# Replacements in an antibody Fv against FliT

The target was the flagellar protein FliT from Paenibacillus.

Target sequence (residues written without a prefix): MTDTEKLRHLVNKYSLLSNHTIANISELDEEQLLNYSEQRESIVNEIGSYTLLLTDDMKAEIKQLLIGEGVIVERMLEIKNEAAEWLEKRGNIRSQQNAYQHSYSADSVFIDYRK

Starting Fv (heavy chain H: and light chain L:, each numbered sequentially): VH: EVQLLESGGGLEQPGGSLRLSCVVSGFSISGYAMNWVRQAPGKGLEWVAIIMLNGRYKYHADSVKGRFTISRDDSKNTLFLQMNNLRAEDTAVYYCTTDPYSVTLYDSNFWGQGTLVTVSS VL: DIVMTQSPLSLPVSPGEPASISCRSTQSSQPPFLNDVDWYLQKPGQSPQLLIYLSSNRASGVPDRFSGSGSGTYFTLKISRVEAEDFGVYYCVQSLQASRTFGQGTKLEIK

Backbone model:
Amino acid sequence: MTDTEKLRHLVNKYSLLSNHTIANISELDEEQLLNYSEQRESIVNEIGSYTLLLTDDMKAEIKQLLIGEGVIVERMLEIKNEAAEWLEKRGNIRSQQNAYQHSYSADSVFIDYRK
Amino acid sequence: EVQLLESGGGLEQPGGSLRLSCVVSGFSISGYAMNWVRQAPGKGLEWVAIIMLNGRYKYHADSVKGRFTISRDDSKNTLFLQMNNLRAEDTAVYYCTTDPYSVTLYDSNFWGQGTLVTVSS
Amino acid sequence: DIVMTQSPLSLPVSPGEPASISCRSTQSSQPPFLNDVDWYLQKPGQSPQLLIYLSSNRASGVPDRFSGSGSGTYFTLKISRVEAEDFGVYYCVQSLQASRTFGQGTKLEIK
């Protein structure tokens, strides 16, 4: 497979992953959203290896996916907030421990919170 | 002949409500993500909200989140902005516009002429 | 949230002279190759119009005296020779997330 063919395959794979996750967003749990986040990061990093081959059409396709992914980001934020509220109500330190355990998922999708 | 025509602006008190409409002709909005963008008098452009082509996904600027709601009725080819709990800083001309990345025509986009909302005590 | 900062905010220019406008974003959580801006021009009394998309591509009908460049967090719009019809306010816009963020605008005005 040529590098151009590999890149087209990666963009298509990204599209499939994103659209599938959005379509099933209400049914996915935290572990499944973590898996999405890991797969997305891997695909996007691989696309980054071929940046000289990215066409304007491919960039526009990715931009369209980014518009829809706001749904996934909001869902992950909802799960994070629900977990923090649950731990707060039980009066223990699990919200602090949960923040460390959630860094793997929240950090990969909610990296803007690292400002 | 593409036209986006905003209406529903006017004078309102702080805490009041308005509903903006954008009636579109010349193309079907069903194929587009749509935005509201506002411009306070003598100021720059500020994005307010986007709604995706299927209507399920809506995003609002932090400055209006919880107070404003974007919606669409594709059968009427119309975009809406429900504005509640209005504040003086919401005073602006409100534009209806397509998002350039919503479909294959990403090298063009369309804007309405705007409708003025004034919030003053 | 991403903040877009334009410089200068006012740019006096004589027709025939070049002009350069810059736009800086705050940090992005996305890889650099996804970080693009769009440029809009708002002429006096008009609605905004798209000039540049994906940082460097001219929209349909935009003259080739307009060029965009940049990557990462820093972007530039250049006009090689300012024409009378080019005066107005220029905005950069990020679209890296579902939200959109406009810069403050740069008023290109007659010197």
């Amino acid at each position: 497979m040529t590098d151009t063919e590999k890149l087209r395959h990666l963009v298509n794979k990204y599209s499939l992953l994103s659209n599938h996750t959005i379509a099933n967003i209400s049914e996915l749990d935290e572990e499944q959203l973590l898996n999405y986040s890991e797969q997305r990061e891997s695909i996007v990093n691989e696309i980054g290896s071929y940046t000289l081959l990215l066409t304007d059409d491919m960039k526009a396709e990715i931009k369209q996916l980014l518009i829809g992914e706001g749904v996934i980001v909001e869902r992950m934020l909802e799960i994070k907030n629900e977990a923090a509220e649950w731990l707060e109500k039980r009066g223990n330190i699990r919200s602090q421990q949960n923040a460390y355990q959630h860094s793997y998922s929240a950090d990969s999708v909610f990296i803007d919170y690292r400002k | 002949e593409v036209q986006l025509l905003e209406s529903g602006g006017g004078l309102e008190q702080p805490g009041g409500s308005l509903r903006l409409s954008c009636v579109v002709s010349g193309f079907s909005i069903s194929g587009y993500a749509m935005n509201w963008v506002r411009q306070a008098p003598g100021k720059g452009l500020e994005w307010v909200a986007i709604i995706m082509l299927n209507g399920r996904y809506k995003y609002h600027a932090d400055s209006v989140k919880g107070r404003f709601t974007i919606s669409r009725d594709d059968s009427k080819n119309t975009l809406f902005l429900q504005m509640n709990n209005l504040r003086a800083e919401d005073t602006a001309v409100y534009y209806c516009t397509t998002d350039p990345y919503s479909v294959t025509l990403y090298d063009s986009n369309f804007w309405g002429q705007g409708t003025l909302v004034t919030v003053s005590s | 949230d991403i903040v877009m900062t334009q410089s200068p905010l006012s740019l006096p220019v004589s027709p025939g002279e070049p002009a350069s406008i810059s736009c800086r974003s705050t940090q992005s959580s996305q890889p650099p190759f996804l970080n693009d801006v769009d440029w809009y021009l708002q002429k006096p009394g008009q609605s905004p119009q798209l000039l540049i998309y994906l940082s460097s591509n001219r929209a349909s009908g935009v003259p080739d005296r307009f060029s965009g460049s940049g990557s990462g967090t820093y972007f530039t719009l250049k006009i090689s020779r300012v024409e009378a019809e080019d005066f107005g306010v220029y905005y950069c816009v990020q679209s890296l997330q579902a939200s959109r963020t406009f810069g403050q605008g740069t008023k290109l005005e007659i010197k």

All structures and binding effects here are model predictions, and experiments might show otherwise.

## L:F33→M

The first candidate put methionine at L:F33 in CDR-L1, whose ring lay against target V44, I47, G48, T51 and L54. The result was a large predicted loss, and the Fv could not be placed reliably. A flexible chain probably filled this mostly nonpolar patch less well than a flat ring.

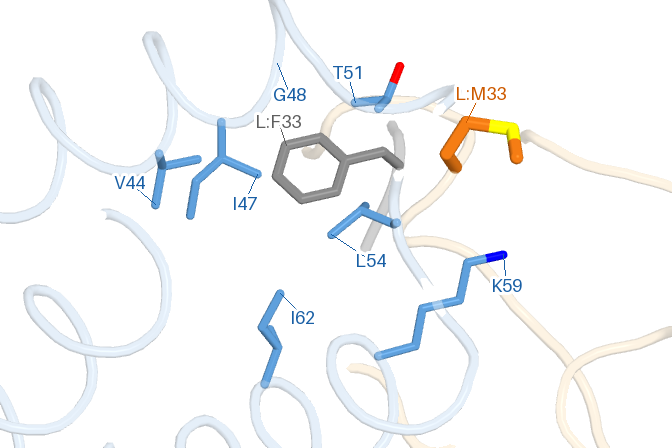
L:F33→M near V44, I47, T51 and L54, with the old side chain gray, the new one orange and target residues blue. Dashes in these pictures mark polar contacts in a single prediction; some don't hold up in repeat predictions, and the text doesn't count them.

## H:Y57→W and L:L96→K

H:Y57 in CDR-H2 rested on I22 and V71, while L:L96 in CDR-L3 grazed K63 and L66. With tryptophan and lysine in their places, the modelled interface deteriorated sharply. No dependable pose emerged. Either the bulkier ring or a positive charge near K63 could have been responsible.

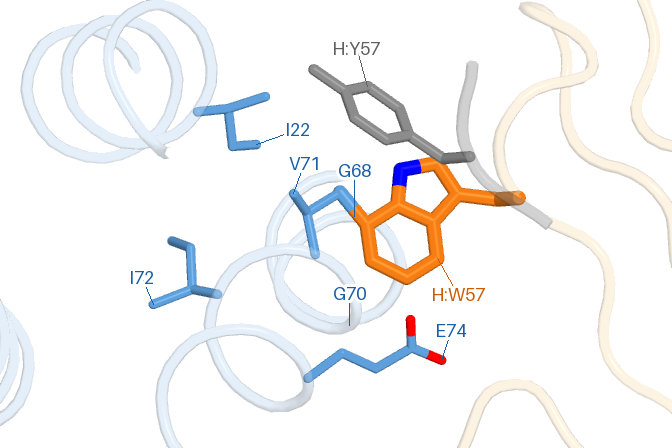
H:Y57→W with target I22, G68 and V71.

## H:M52→E and L:Q30→Y

H:M52 in CDR-H2 contacted I67, and L:Q30 in CDR-L1 hydrogen-bonded to R40. Changing them to glutamate and tyrosine was predicted to be very harmful, leaving the binding position uncertain. Burying a carboxylate against isoleucine is usually costly, though disturbing the bond to R40 may also have mattered.

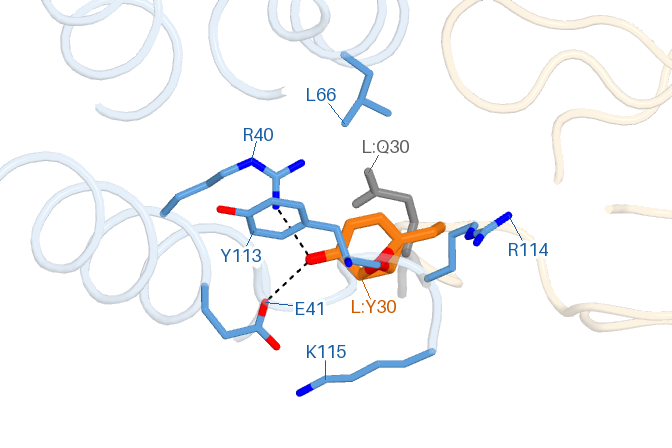
L:Q30→Y with target R40, E41 and L66.

## L:F33→D

Aspartate replaced the ring that covered the patch from V44 to L54. The predicted effect was strongly negative, with no trustworthy placement. A short, charged side chain presumably lost both its hydration and the ring's nonpolar contact.

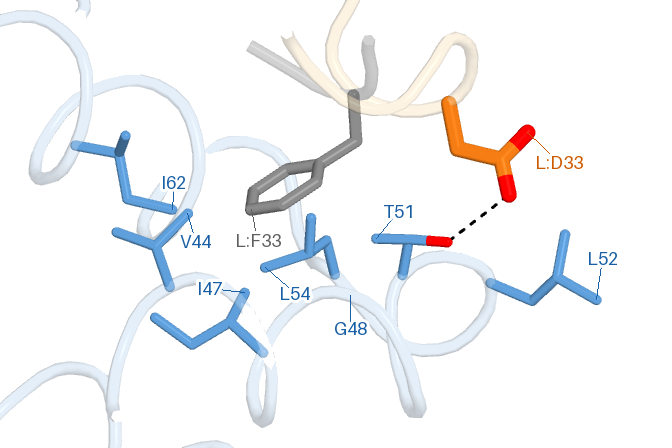
L:F33→D with target V44, I47, T51 and L54.

## L:S29→R and L:D36→N

Both CDR-L1 residues had only marginal contacts, L:S29 with I111 and D112, and L:D36 with K59 and K63. Arginine and asparagine there brought a large predicted loss. The pose was unresolved, but both replacements made the loop more positive, which may have suited the nearby target lysines poorly.

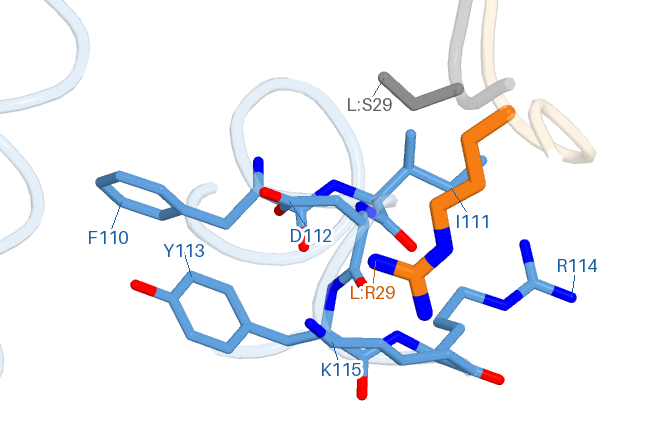
L:S29→R laid onto the earlier design's pose, with target I111 and D112.

## L:P31→L and L:F33→W

This candidate enlarged two CDR-L1 residues that shared V44: the proline became leucine, and the phenylalanine, which also reached I47, G48, T51 and L54, became tryptophan. The modelled interface deteriorated badly, and no pose was convincing. Crowding was plausible, but this pair alone could not show which replacement was at fault.

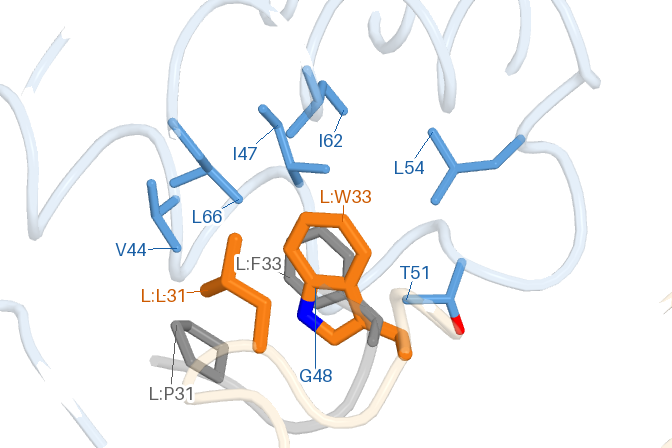
L:P31→L and L:F33→W with target V44, I47, I62 and L66.

## H:V103→T and L:S95→W

H:V103 in CDR-H3 hydrogen-bonded to Q64 through its backbone, and L:S95 in CDR-L3 bonded to K63. Threonine and tryptophan together were predicted to be harmful, and the docking became uncertain. Threonine preserves valine's shape, so the large ring replacing a small hydroxyl group seemed the likelier cause, although neither was isolated.

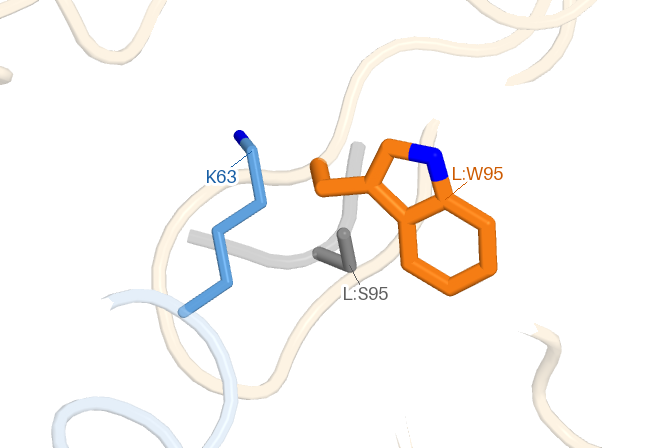
L:S95→W with target K63.

## L:S29→F

Phenylalanine took the place of the serine that brushed I111 and D112. A predicted loss followed, without a reliable pose. Such faint original contacts did not explain it.

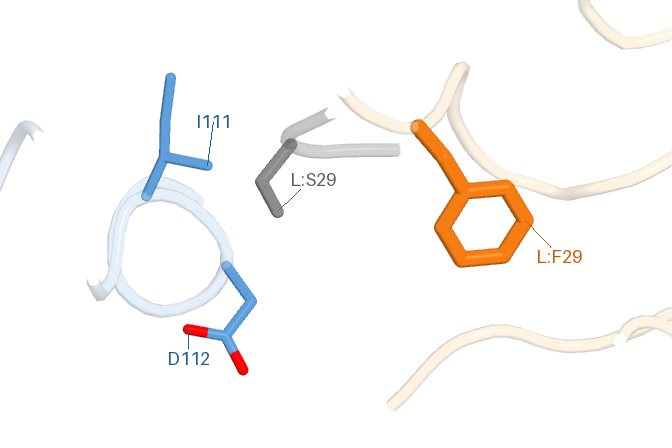
L:S29→F laid onto the earlier design's pose, with target I111 and D112.

## H:Y59→L and L:L34→P

H:Y59 in CDR-H2 lay against G70 and E74 and hydrogen-bonded to the V71 backbone, while L:L34 in CDR-L1 touched I62. Leucine and proline in these positions were predicted to be harmless but no real help, so the starting design remained the running best.

The pose shifted. H:L59 contacted G70, V71 and E74 without the hydrogen bond, and L:P34 only skimmed L54 and K59. L:F33 traded G48 and T51 for I62, while H:I50 reached I67 and L:P32 reached V44. These gains may have offset the losses.

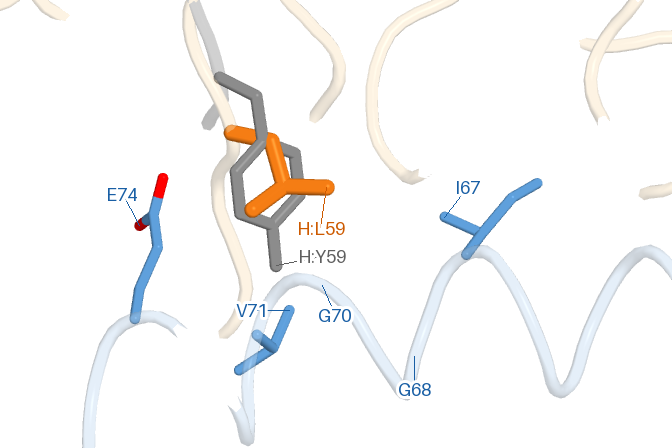
H:Y59→L with target G70, V71 and E74.

## H:Y101→M

H:Y101 in CDR-H3 leaned on K63 and bonded to Q64 through its backbone. The predicted effect of methionine was strongly negative, and the Fv found no well-defined position. Methionine could in principle make the same backbone bond, so the ring probably mattered, by covering the lysine's hydrocarbon stem or steadying the loop.

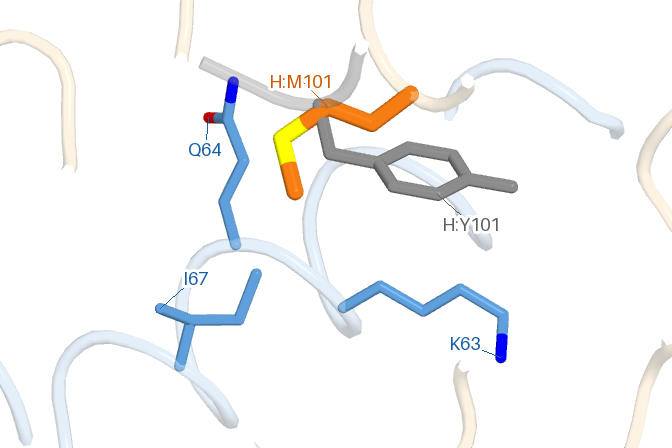
H:Y101→M with target K63, Q64 and I67.

## H:V103→I and L:L34→G

Isoleucine replaced the valine whose backbone bonded to Q64, and glycine replaced the leucine touching I62. This gave a large predicted loss and no credible pose. Since proline had been tolerated at L:34 in another pairing, loop flexibility may have mattered more than the lost leucine contact. The isoleucine could also have contributed.

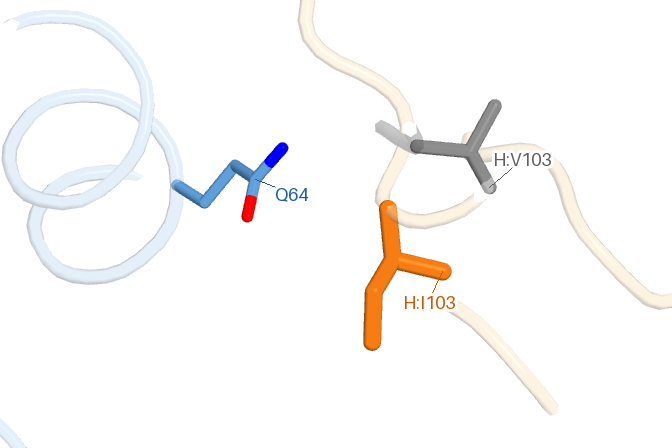
H:V103→I laid onto the earlier design's pose, with target Q64.

## L:P31→L

Leucine alone replaced the CDR-L1 proline that touched V44. The modelled interface improved greatly, and this candidate became the running best.

L:L31 kept V44 and reached L66, apparently bridging two hydrophobic side chains that proline could not span. Its neighbours adjusted: L:F33 exchanged G48 for I62, and L:L34 gained K59 and K63. In hindsight, the earlier loss with L:P31→L and L:F33→W pointed to the tryptophan.

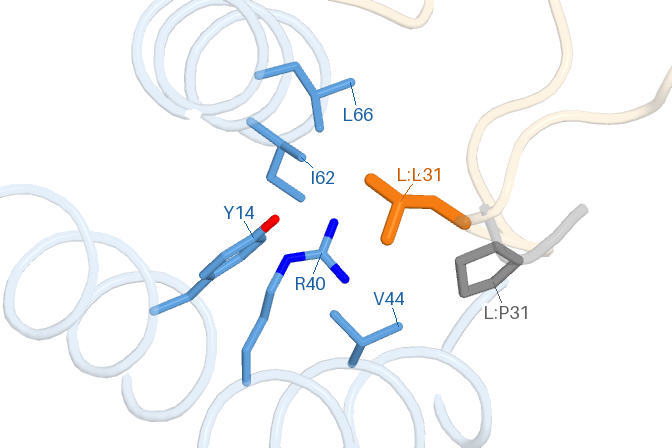
L:P31→L with target V44, I62 and L66.

## L:D36→E

In the running best, L:D36 formed a salt bridge with K63. Lengthening it to glutamate was predicted to be very harmful. The new carboxylate paired with K59 instead, suggesting that where the charge sat mattered as well as its sign.

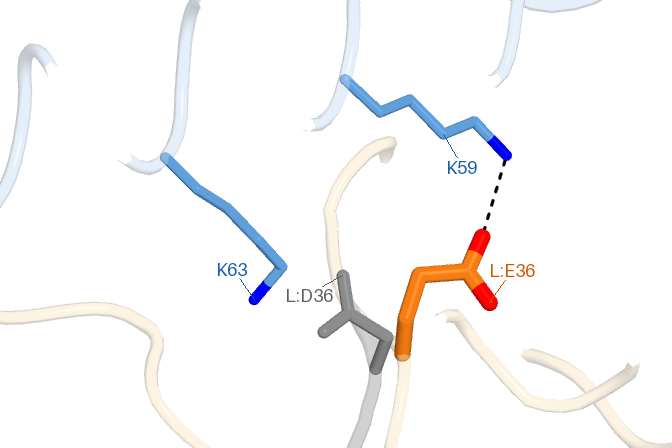
L:D36→E with target K59 and K63.

## L:N57→D

L:N57 in CDR-L2 hydrogen-bonded to target D56. With aspartate there, the modelled interface deteriorated severely and the pose became doubtful. The replacement removed an amide donor and probably set two negative charges against each other.

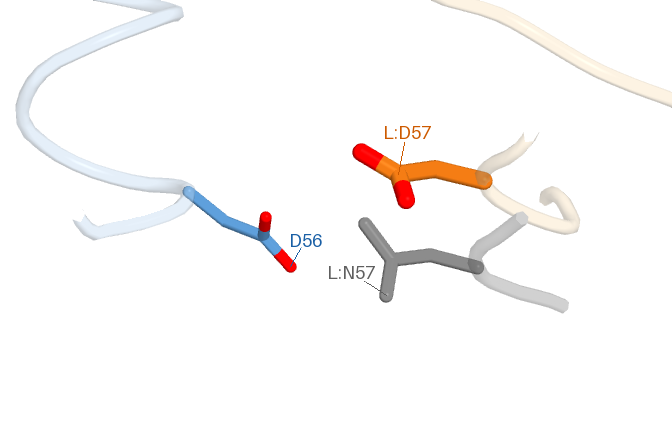
L:N57→D with target D56.

## H:L53→P and H:G55→L

Neither CDR-H2 residue had a steady contact with the target. Proline and leucine in their places yielded a predicted gain, and both were carried into the running best alongside L:L31. The new residues made no lasting contact either, so contacts did not explain the gain. One or both may have favored a useful loop shape.

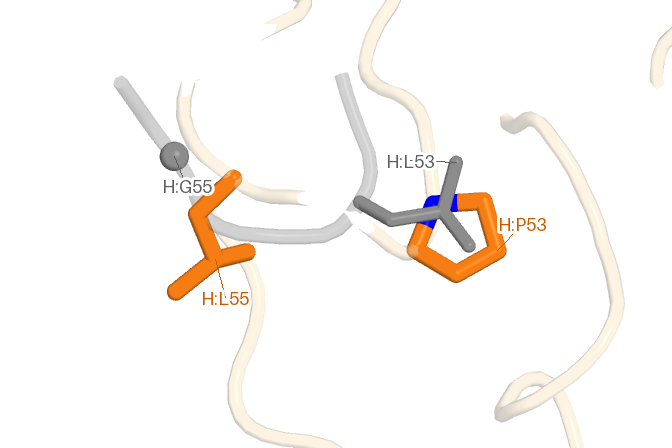
H:L53→P and H:G55→L, with no target residue close enough to be drawn.

## L:S95→L

L:S95 now hydrogen-bonded to K63 through both its side chain and its backbone. Leucine here had a strongly negative predicted effect.

It scarcely reached K63, and the pose moved. L:D36 switched from K63 to K59, H:I50 left I67, and H:R56 lost its bond to the A23 backbone. New contacts of L:F33 with G48 and L:Q97 with L66 did not compensate. The small hydroxyl group had probably helped hold K63 in place.

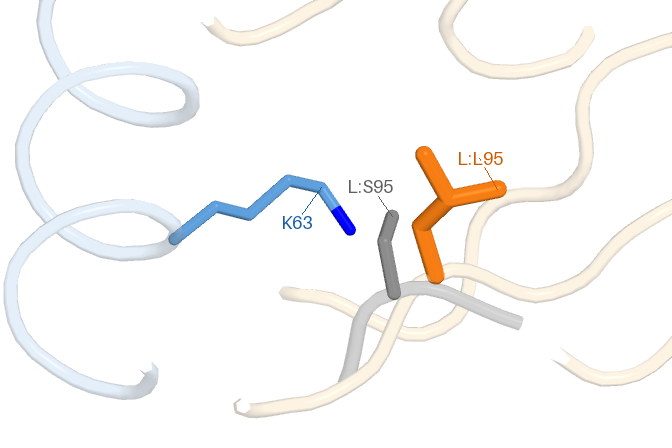
L:S95→L with target K63.

## L:Y53→K and L:S95→Q

Lysine replaced framework residue L:Y53, which lightly touched D56, and glutamine replaced the serine bonded to K63. The pair produced a large predicted loss.

L:K53 found no steady partner, and L:Q95 lay against K63 without hydrogen bonds. L:F33 regained G48, but H:R56 lost its bond to A23. Polarity alone seemed insufficient at L:95, though the lysine may have shared the blame.

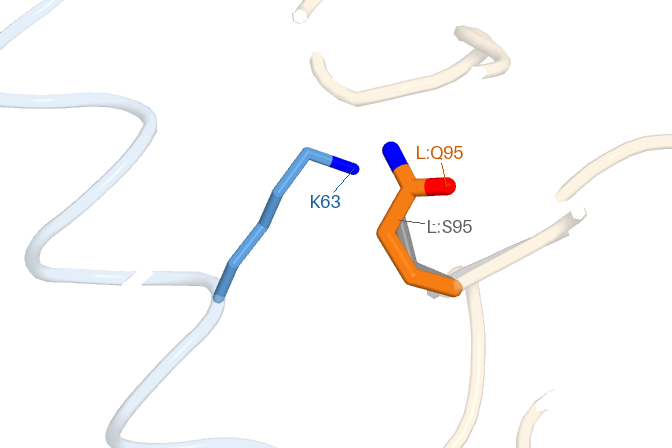
L:S95→Q with target K63.

## The resulting design

The overall best carried L:P31→L, H:L53→P and H:G55→L. It showed a large predicted gain over the start, with moderate confidence in its modelled interface.

Final sequence: VH: EVQLLESGGGLEQPGGSLRLSCVVSGFSISGYAMNWVRQAPGKGLEWVAIIMPNLRYKYHADSVKGRFTISRDDSKNTLFLQMNNLRAEDTAVYYCTTDPYSVTLYDSNFWGQGTLVTVSS VL: DIVMTQSPLSLPVSPGEPASISCRSTQSSQLPFLNDVDWYLQKPGQSPQLLIYLSSNRASGVPDRFSGSGSGTYFTLKISRVEAEDFGVYYCVQSLQASRTFGQGTKLEIK

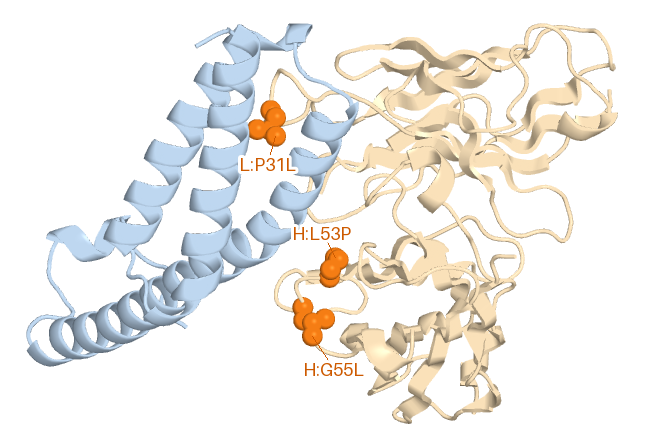
The final complex, with the target pale blue, the binder pale orange and side chains that differ from the start as orange spheres.

## What FliT wants from a binder

The predictions favored closely fitted hydrophobic side chains on the surface formed by V44, I47, T51, L54, I62 and L66: leucine at L:31 and phenylalanine at L:33. Flexible, charged or larger substitutes for that ring all fared poorly.

Around K63, they favored a short acid at L:36, a small hydroxyl at L:95 and an aromatic ring at H:101, whose backbone also bonded to Q64. Target D56 was better matched by a neutral donor at L:57.

On the heavy-chain side, H:I50 and H:M52 covered I67, H:Y57 met I22, and H:K65 paired with E74, although none was tested alone. H:59 accepted leucine in one pairing, and proline at H:53 with leucine at H:55 appeared to help indirectly.

The predictions argued against bulk at L:29 or L:95, a longer acid at L:36, and a carboxylate facing D56 or a hydrophobic patch.